# Reading an antibody interface on a nucleotidyltransferase

The starting design is an antibody Fv that sits across a helical surface of a nucleotidyltransferase and an adjoining loop.

Target: MKEDSVYLNHILDSIKNVFSDTKNFTLEKFLGNRQVKDAVTRNVEIIGEAVKRLSKETQQDYSDVPWQKIARTRDMLIHHYFDVDDQQLWKIVEDDLPKLKVSIEKILNKNI

Starting design: VH: QVQLVQSGAEVKKPGSSVKVSCKASGGTYDYDVASWVRQAPGQGLEWMGGILADYGLTNYAQKFQGRVTITADESTSTAYMELSSLRSEDTAVYYCARSSVDGDLFVFAYWGRGTLVTVSS VL: DIQMTQSPSTLSASVGDRVTITCRASEGVDDYLAWYQQKPGKAPKLLIYKASNLQSGVPSRFSGSRSGTEFTLTISSLQPDDFATYYCQQTYKSPITFGGGTKVEIK

Structure prediction before any mutation:
């Protein structure tokens, strides 16, 4: 419980880092910027690791969050099991991370 | 309880191809890797490759690169493995396998019963 | 490729014995190692994941441990149901590789 808050805040901070690094980016600009791609990749890895450390109770209580997809994305990036292309990484930034941010904020606020 | 149901045994001639199916039922397979592992008679387990269907990503063991194709149909929750240019040494039981929600991508908590493929003249 | 060397290839033991099977990785795999049990004519069954975590529904007489690149599966008190072949598997990097197996025979 107490440790879950630490990991939830790590997720939130890493999402904020990605949004800061990709501010005003398009897909075309992202594809052309190796430093931003590397920073996004690293933050997505951090998010997935933090998800793996969340308690089963929290994951079950908020089962509408795709915890397994998030953890799988980290495994995919760290071990290079698959050739993840930059367009898929951009979809994570554009589509998945905003939804995750909202969900994490709800979890943190609900436990006031 | 996830169940993996594989297509039936096949007898093939050298030089032909085989396509084995693996249908998942009784759970969700979102964001899981569907893998194929084979076992020749009296031998150990050999990973052939896998697919992460949500991303359309495949990875093949180099030994099978160019002969194996792994696909998935998410609408039917079915994975497929096709092995071409069959040889007698491809005679084996072919298993489909999937990871658990709490495991790593290649920690196989769920296995099909296996499909015997016999390659003979 | 990461080679997984299992020993022994075969062992004979009596019911009640403590059984130890070892698996050595040719390079570092962190804790990314799993153990499987396979009976004749059946698919493998997951016993242990992440080196030491017991899979749900697996009896507590099974345990796993790690020392560097050497991994151990222990059966604290062998039961008749434990007659099988056991495989280790590294999940650290592609290609995913298995050990050669250890056949446990009841004396």
């Amino acid at each position: 419980m107490k440790e879950d808050s630490v990991y939830l805040n790590h997720i939130l901070d890493s999402i904020k880092n990605v949004f800061s690094d990709t501010k005003n980016f398009t897909l075309e600009k992202f594809l052309g910027n190796r430093q931003v791609k590397d920073a996004v990749t690293r933050n997505v890895e951090i998010i997935g690791e933090a998800v793996k450390r969340l308690s089963k109770e929290t994951q079950q209580d908020y089962s509408d969050v795709p915890w397994q997809k998030i953890a799988r994305t980290r495994d995919m990036l760290i071990h290079h099991y698959f050739d993840v292309d930059d367009q898929q990484l951009w979809k994570i930034v554009e589509d998945d991370l905003p939804k995750l941010k909202v969900s994490i904020e709800k979890i943190l606020n609900k436990n006031i | 309880q996830v169940q993996l149901v594989q297509s039936g045994a096949e007898v093939k001639k050298p030089g032909s191809s085989v396509k084995v199916s693996c249908k998942a039922s009784g759970g969700t397979y979102d964001y899981d890797v569907a893998s194929w592992v084979r076992q020749a008679p009296g031998q150990g387990l050999e990973w052939m490759g896998g697919i992460l269907a949500d991303y359309g990503l495949t990875n093949y063991a180099q030994k099978f690169q160019g002969r194996v194709t792994i696909t998935a149909d998410e609408s039917t929750s079915t994975a497929y493995m096709e092995l071409s240019s069959l040889r007698s040494e491809d005679t084996a039981v072919y298993y489909c396998a999937r990871s658990s929600v709490d495991g790593d991508l290649f920690v196989f908590a769920y296995w099909g019963r296996g499909t015997l493929v016999t390659v003979s003249s | 490729d990461i080679q997984m060397t299992q020993s022994p290839s075969t062992l004979s033991a009596s019911v009640g014995d403590r059984v130890t099977i070892t698996c050595r990785a040719s390079e570092g795999v962190d804790d990314y190692l799993a153990w499987y049990q396979q009976k004749p004519g059946k698919a493998p069954k997951l016993l242990i994941y992440k080196a030491s975590n017991l899979q749900s529904g697996v009896p507590s007489r099974f345990s796993g441990s790690r020392s560097g690149t050497e991994f151990t599966l222990t059966i604290s008190s062998l039961q008749p149901d434990d007659f099988a072949t056991y495989y280790c598997q590294q999940t650290y990097k592609s290609p995913i590789t298995f050990g050669g197996g250890t056949k446990v025979e009841i004396k």

The structures here are modeled, not measured, so every effect on binding is a prediction. Numbering runs sequentially along each chain rather than by an antibody scheme. Antibody residues carry VH or VL, and unprefixed residues belong to the target.

VH CDR1 and CDR3 gather around helical Arg72, while VH CDR2 covers Thr73, Met76 and the loop's Phe82. VL CDR3 meets the loop at His79 and Tyr81. Each step is compared with the baseline, the best design so far.

## The aromatic loop

Step 1. VH Gly50 grazes Phe82, and the backbone of VL Thr91 hydrogen-bonds to Tyr81. What happens with VH p.Gly50Tyr and VL p.Thr91Ser?

Result: The pair is disfavored by the calculation and is dropped. The model finds no reliable pose, so new contacts cannot be read. Tyrosine may crowd a space suited to glycine, but either substitution could be responsible.

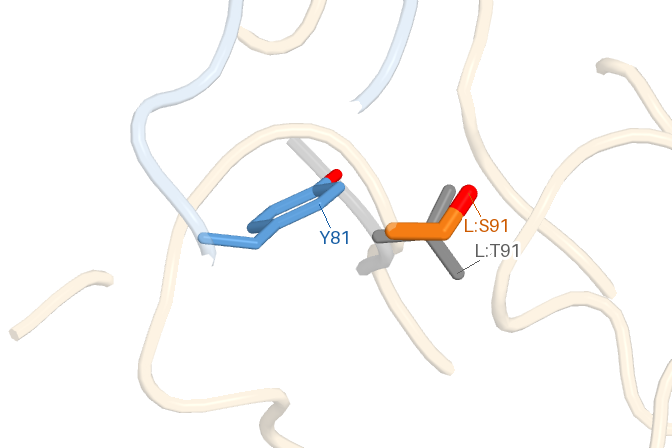
VL p.Thr91Ser is overlaid on the earlier pose near Tyr81, with the old side chain gray, the new one orange and the target blue. Only one of the repeated predictions is pictured each time, with dashes for its possible hydrogen bonds; some don't hold up in repeat predictions, and the text doesn't count them.

Step 2. VH Leu52 rests on Met76 and Phe82, and VL Thr91 has its backbone bond to Tyr81. How do VH p.Leu52Phe and VL p.Thr91Tyr fare together?

Result: The predicted effect is positive, and both enter the baseline. The new residues keep the same partners. A phenyl ring may cover the greasy methionine and phenylalanine surface more fully than leucine, though the credit cannot be divided.

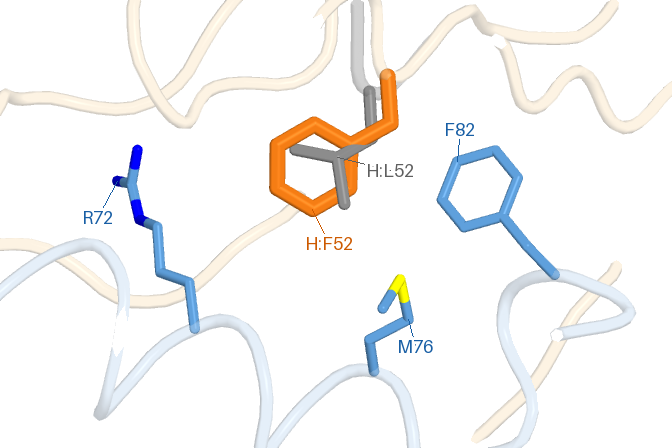
VH p.Leu52Phe is shown with Arg72, Met76 and Phe82.

## The helix around Lys69 and Arg72

Step 3. VH Tyr31 lies against Lys69, and its backbone hydrogen-bonds to Arg72. What does an acid do here, in VH p.Tyr31Asp?

Result: Predicted binding is about the same, so the baseline stays. VH Asp31 only brushes Gln68. VH Asp54 gains a salt bridge to Lys69, while VH Asp104 loses one to Lys52 and VH Ser99 loses its bond to Arg72. Gains and losses may cancel.

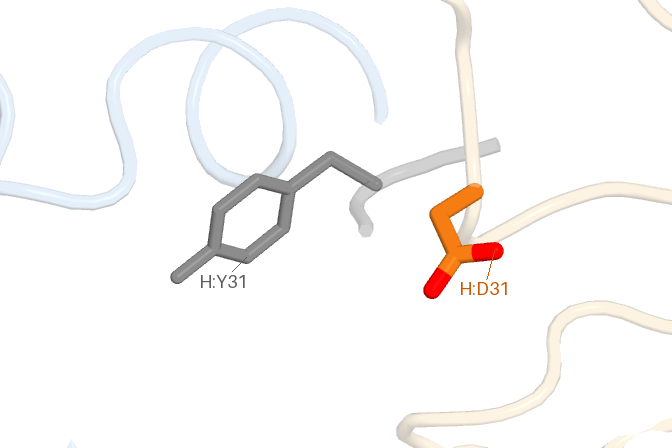
VH p.Tyr31Asp is shown with the old binder overlaid on the new pose and no target residue close enough to draw.

Step 4. VH Ser100 hydrogen-bonds to Arg72 through its backbone. Does removing its hydroxyl with VH p.Ser100Ala matter?

Result: The calculation is essentially indifferent, and serine stays. Alanine makes the same backbone bond, which suggests the hydroxyl contributes little.

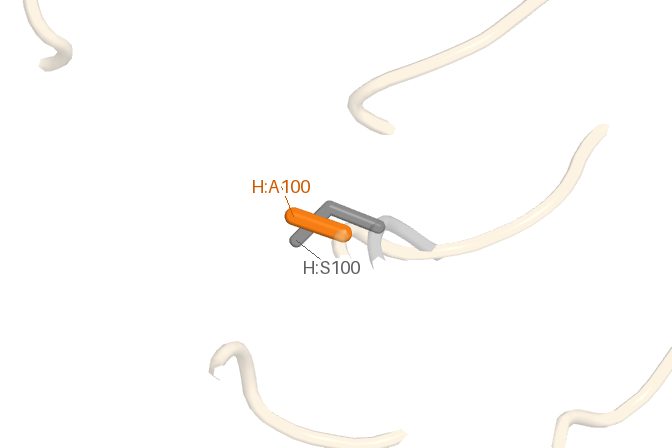
VH p.Ser100Ala is shown with no target residue within drawing range.

Step 5. VH Tyr31 touches Lys69, and both it and VH Gly103 make backbone bonds to Arg72. What follows from VH p.Tyr31Leu with VH p.Gly103Asn?

Result: The variant is about as likely to bind, by the model, and is not kept. The packing on Lys69 goes, but both backbone bonds survive, probably because they need no particular side chain.

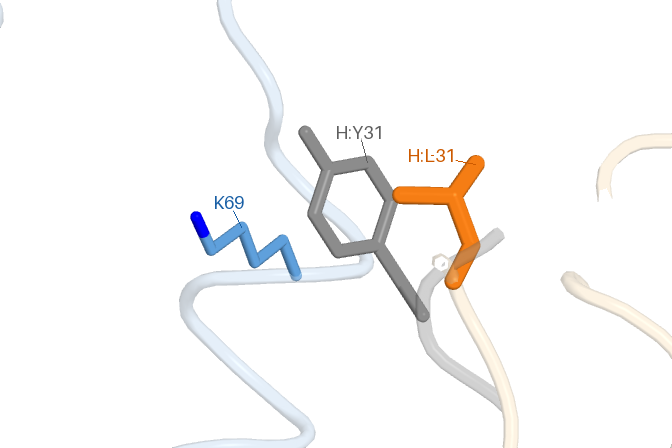
VH p.Tyr31Leu is shown beside Lys69.

Step 6. VH Tyr31 still presents its ring to Lys69 and its backbone to Arg72. What about VH p.Tyr31Phe?

Result: The predicted effect is neutral, leaving the baseline in place. Phenylalanine preserves both contacts, so this hydroxyl also appears dispensable.

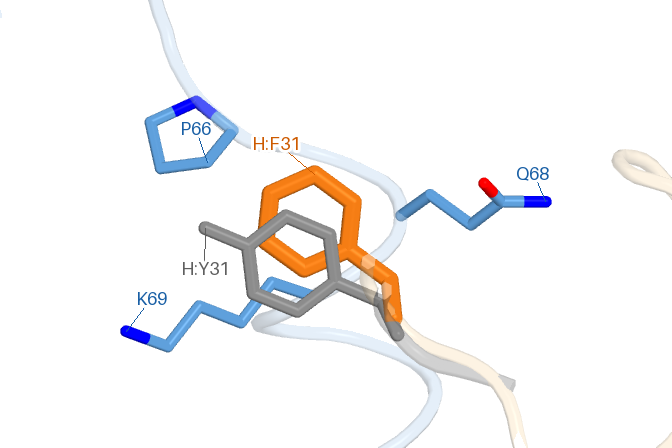
VH p.Tyr31Phe is shown with Pro66, Gln68 and Lys69.

## Where the CDR3 loops meet the target

Step 7. The backbone of VL Tyr91 bonds to Tyr81, which VL Ile96 only skims. How does the model treat VL p.Tyr91Gln with VL p.Ile96Leu?

Result: This is a poorer predicted binder, and it is set aside. VL Leu96 packs against Tyr81, but VL Gln91 loses the backbone bond and just grazes His79. VH Ser99 and VH Gly103 also lose their bonds to Arg72. The ring at VL 91 may help position the loop, although neither substitution is tested alone.

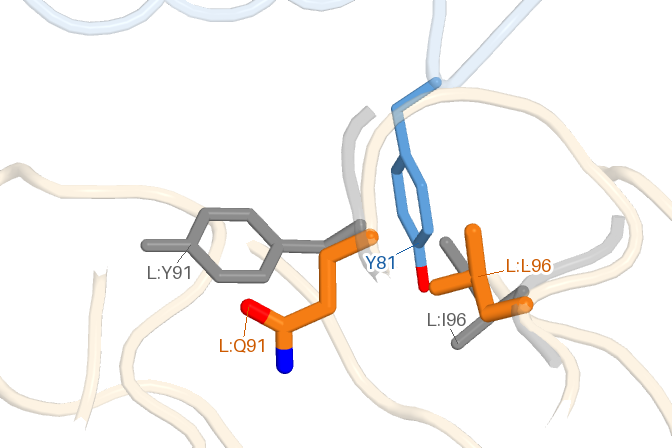
VL p.Tyr91Gln and VL p.Ile96Leu are shown near Tyr81, with the old binder overlaid on the new pose.

Step 8. VH Ser99 hydrogen-bonds to Arg72, and VL Ser94 sits against Tyr81. What comes of VH p.Ser99Asp with VL p.Ser94Val?

Result: The design is expected to be a stronger binder, and both substitutions are carried forward. VH Asp99 forms a salt bridge with Arg72, VL Val94 packs on Tyr81, and VH Asp54 gains packing and a salt bridge with Lys69. A carboxylate suits arginine's positive charge and valine suits an aromatic face, so either or both could help.

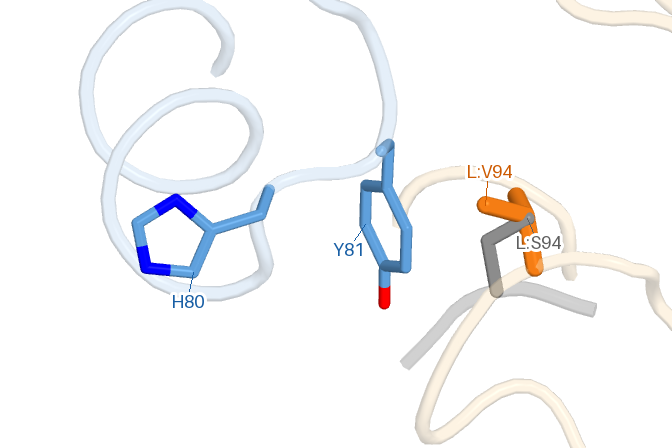
VL p.Ser94Val is shown with His80 and Tyr81.

## VH CDR2 and its neighbors

Step 9. VH Asp54 now pairs with Lys69, while VH Phe106 lies against Tyr81 and Phe82. What is the effect of VH p.Asp54Thr and VH p.Phe106Trp?

Result: The predicted effect is strongly negative, and neither is kept. VH Thr54 has no lasting target contact, whereas VH Trp106 retains both aromatic partners. Losing the aspartate, fitting in a bulkier ring, or both may account for the cost.

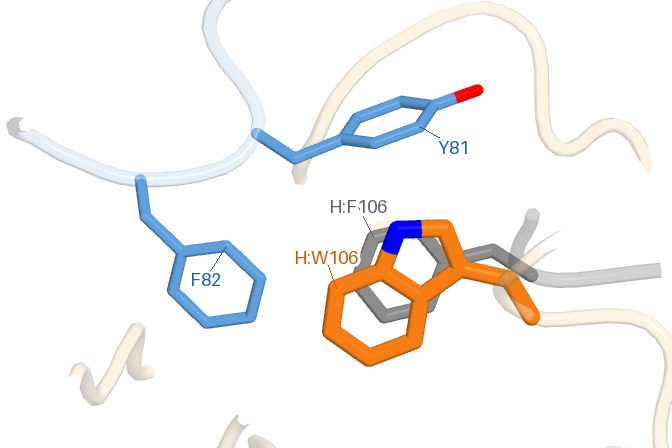
VH p.Phe106Trp is shown with Tyr81 and Phe82.

Step 10. VH Gly50 is barely within reach of Phe82. What does one added methyl group do, in VH p.Gly50Ala?

Result: Predicted binding hardly moves, and glycine remains. Alanine packs on Phe82, but VH Leu57 loses contact with Met76. There seems to be room for a methyl, with no net reward.

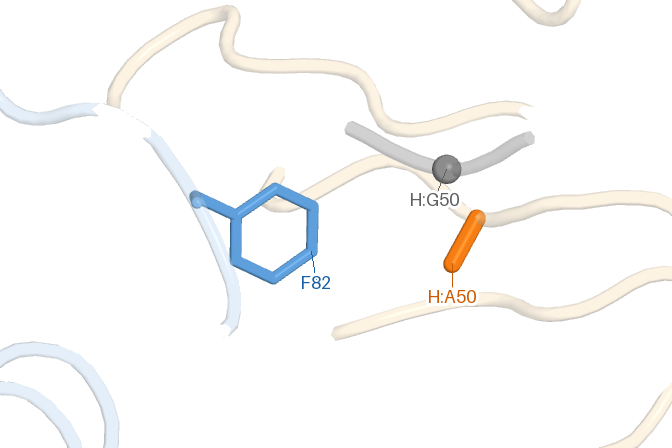
VH p.Gly50Ala is shown beside Phe82.

Step 11. In the current baseline, VH Asp102 only brushes Gln68. Does the longer acid of VH p.Asp102Glu change anything?

Result: The calculation rates the two about equally, so aspartate stays. Glutamate grazes Lys56 and Gln68 without forming a salt bridge, which suggests a peripheral position.

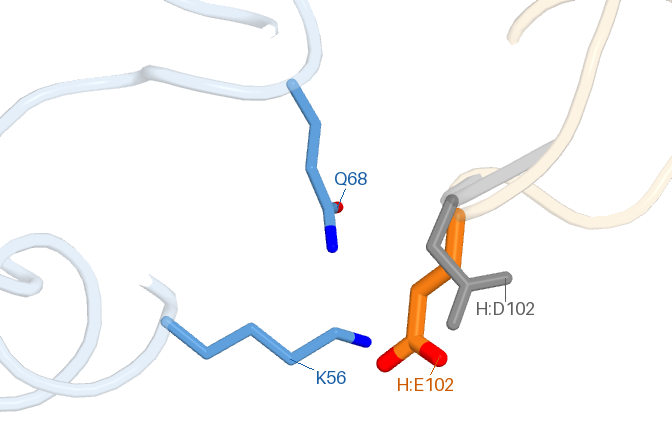
VH p.Asp102Glu is shown with Lys56 and Gln68.

Step 12. VH Gly50 skims Phe82, and VH Phe52 spans Arg72, Met76 and Phe82. How do VH p.Gly50Leu and VH p.Phe52Ile compare?

Result: The variant is far less likely to bind, by the model, and is discarded. Both new side chains pack on Tyr81. VH Ile52 keeps Met76 but leaves Arg72 and Phe82, and VH Val33 also loses Phe82. Added bulk at one position and a missing ring at the other may together distort the fit.

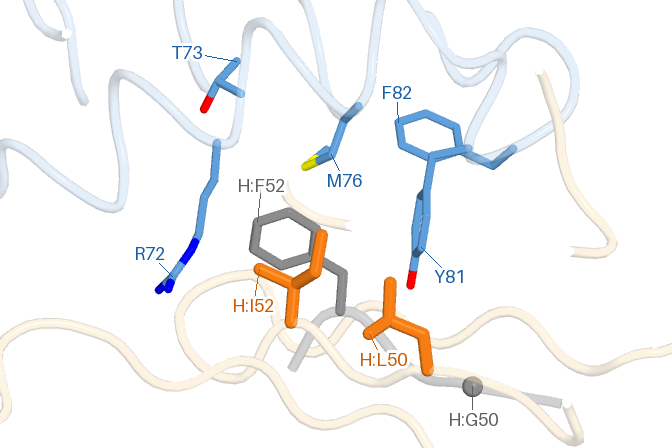
VH p.Phe52Ile and VH p.Gly50Leu are shown with Arg72, Thr73, Met76, Tyr81 and Phe82.

## The VH face over the helix

Step 13. VH Gly50 has its faint contact with Phe82, and VH Asp99 its salt bridge to Arg72. What happens with VH p.Gly50Ser and VH p.Asp99Ser?

Result: The pair is disfavored by the calculation, and the baseline holds. VH Ser50 still only grazes Phe82, while VH Ser99 offers Arg72 a hydrogen bond in place of the salt bridge. VH Asp54 and VH Tyr55 lose Lys69. This fits a useful charge at VH 99, though VH Ser50 could share the blame.

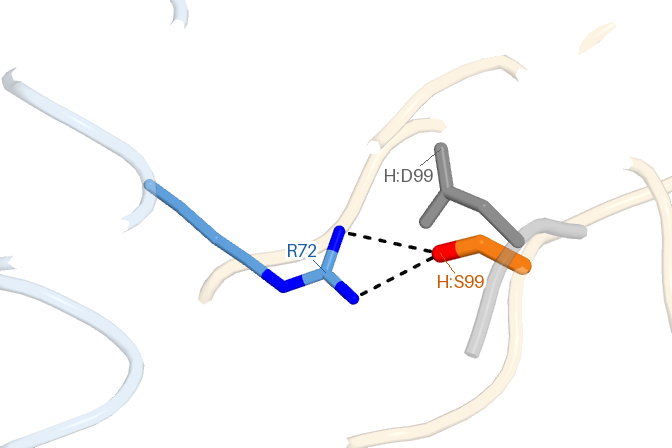
VH p.Asp99Ser is shown beside Arg72.

Step 14. VH Tyr31 continues to touch Lys69 and bond to Arg72 through its backbone. How does the branched side chain of VH p.Tyr31Ile fare?

Result: It gives a better predicted binder and joins the baseline. Yet VH Ile31 makes no steady target contact. VH Val33 shifts from Phe82 to Arg72, and VH Arg98 bonds to Gln68 while approaching the like-charged Arg72. The benefit may be indirect, but the contacts do not explain why isoleucine helps where aspartate, leucine and phenylalanine, on an earlier baseline, do not.

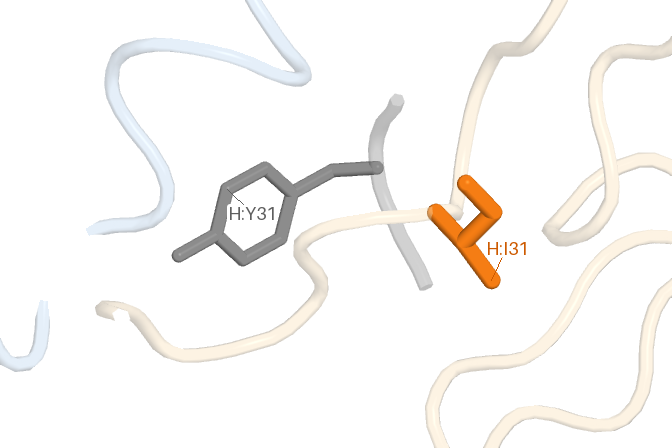
VH p.Tyr31Ile is shown with the old binder overlaid on the new pose and no target residue near enough to draw.

Step 15. In this baseline, VH Asp54 packs against Lys69. What does VH p.Asp54Pro do?

Result: The variant is expected to be a much weaker binder, so aspartate stays. Proline still touches Lys69, but the contacts of VH Val33 with Arg72, VH Arg98 with Gln68 and VH Gly103 with Lys52 disappear, despite gains elsewhere. Like threonine, proline removes a negative charge near the lysine, and it may also strain the CDR backbone.

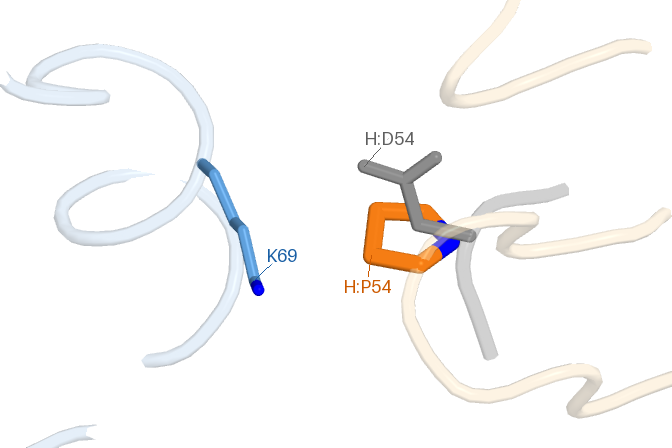
VH p.Asp54Pro is shown beside Lys69.

## What this target asks of a binder

The best design comes from step 14 and carries VH p.Tyr31Ile, VH p.Leu52Phe, VH p.Ser99Asp, VL p.Thr91Tyr and VL p.Ser94Val. It is a far better predicted binder than the start, with moderate confidence in its modeled interface.

Final design: VH: QVQLVQSGAEVKKPGSSVKVSCKASGGTYDIDVASWVRQAPGQGLEWMGGIFADYGLTNYAQKFQGRVTITADESTSTAYMELSSLRSEDTAVYYCARDSVDGDLFVFAYWGRGTLVTVSS VL: DIQMTQSPSTLSASVGDRVTITCRASEGVDDYLAWYQQKPGKAPKLLIYKASNLQSGVPSRFSGSRSGTEFTLTISSLQPDDFATYYCQQYYKVPITFGGGTKVEIK

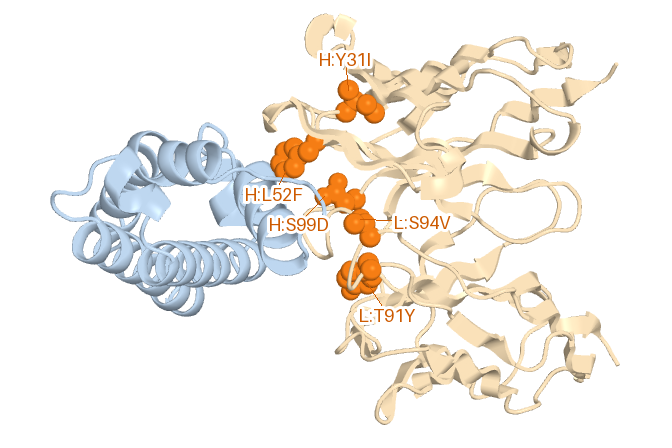
The final complex shows the target in pale blue, the binder in pale orange and the side chains changed from the start as orange spheres.

The predictions favor acids facing the basic helix, with VH Asp99 at Arg72 and VH Asp54 near Lys69. Over Met76, Tyr81 and Phe82 they favor hydrophobic cover from VH Phe52, VH Leu105, VH Phe106 and VL Val94, with VL Tyr91 bonding to Tyr81 through its backbone. Several of these preferences rest on paired substitutions, and VH Leu105 is never varied. Isoleucine is favored at VH 31, without lasting target contact.

The predictions argue for keeping VH 50 as small as glycine or alanine, and against proline at VH 54. They also disfavor the combinations that remove either of those acids or replace the ring at VH 52, VH 106 or VL 91.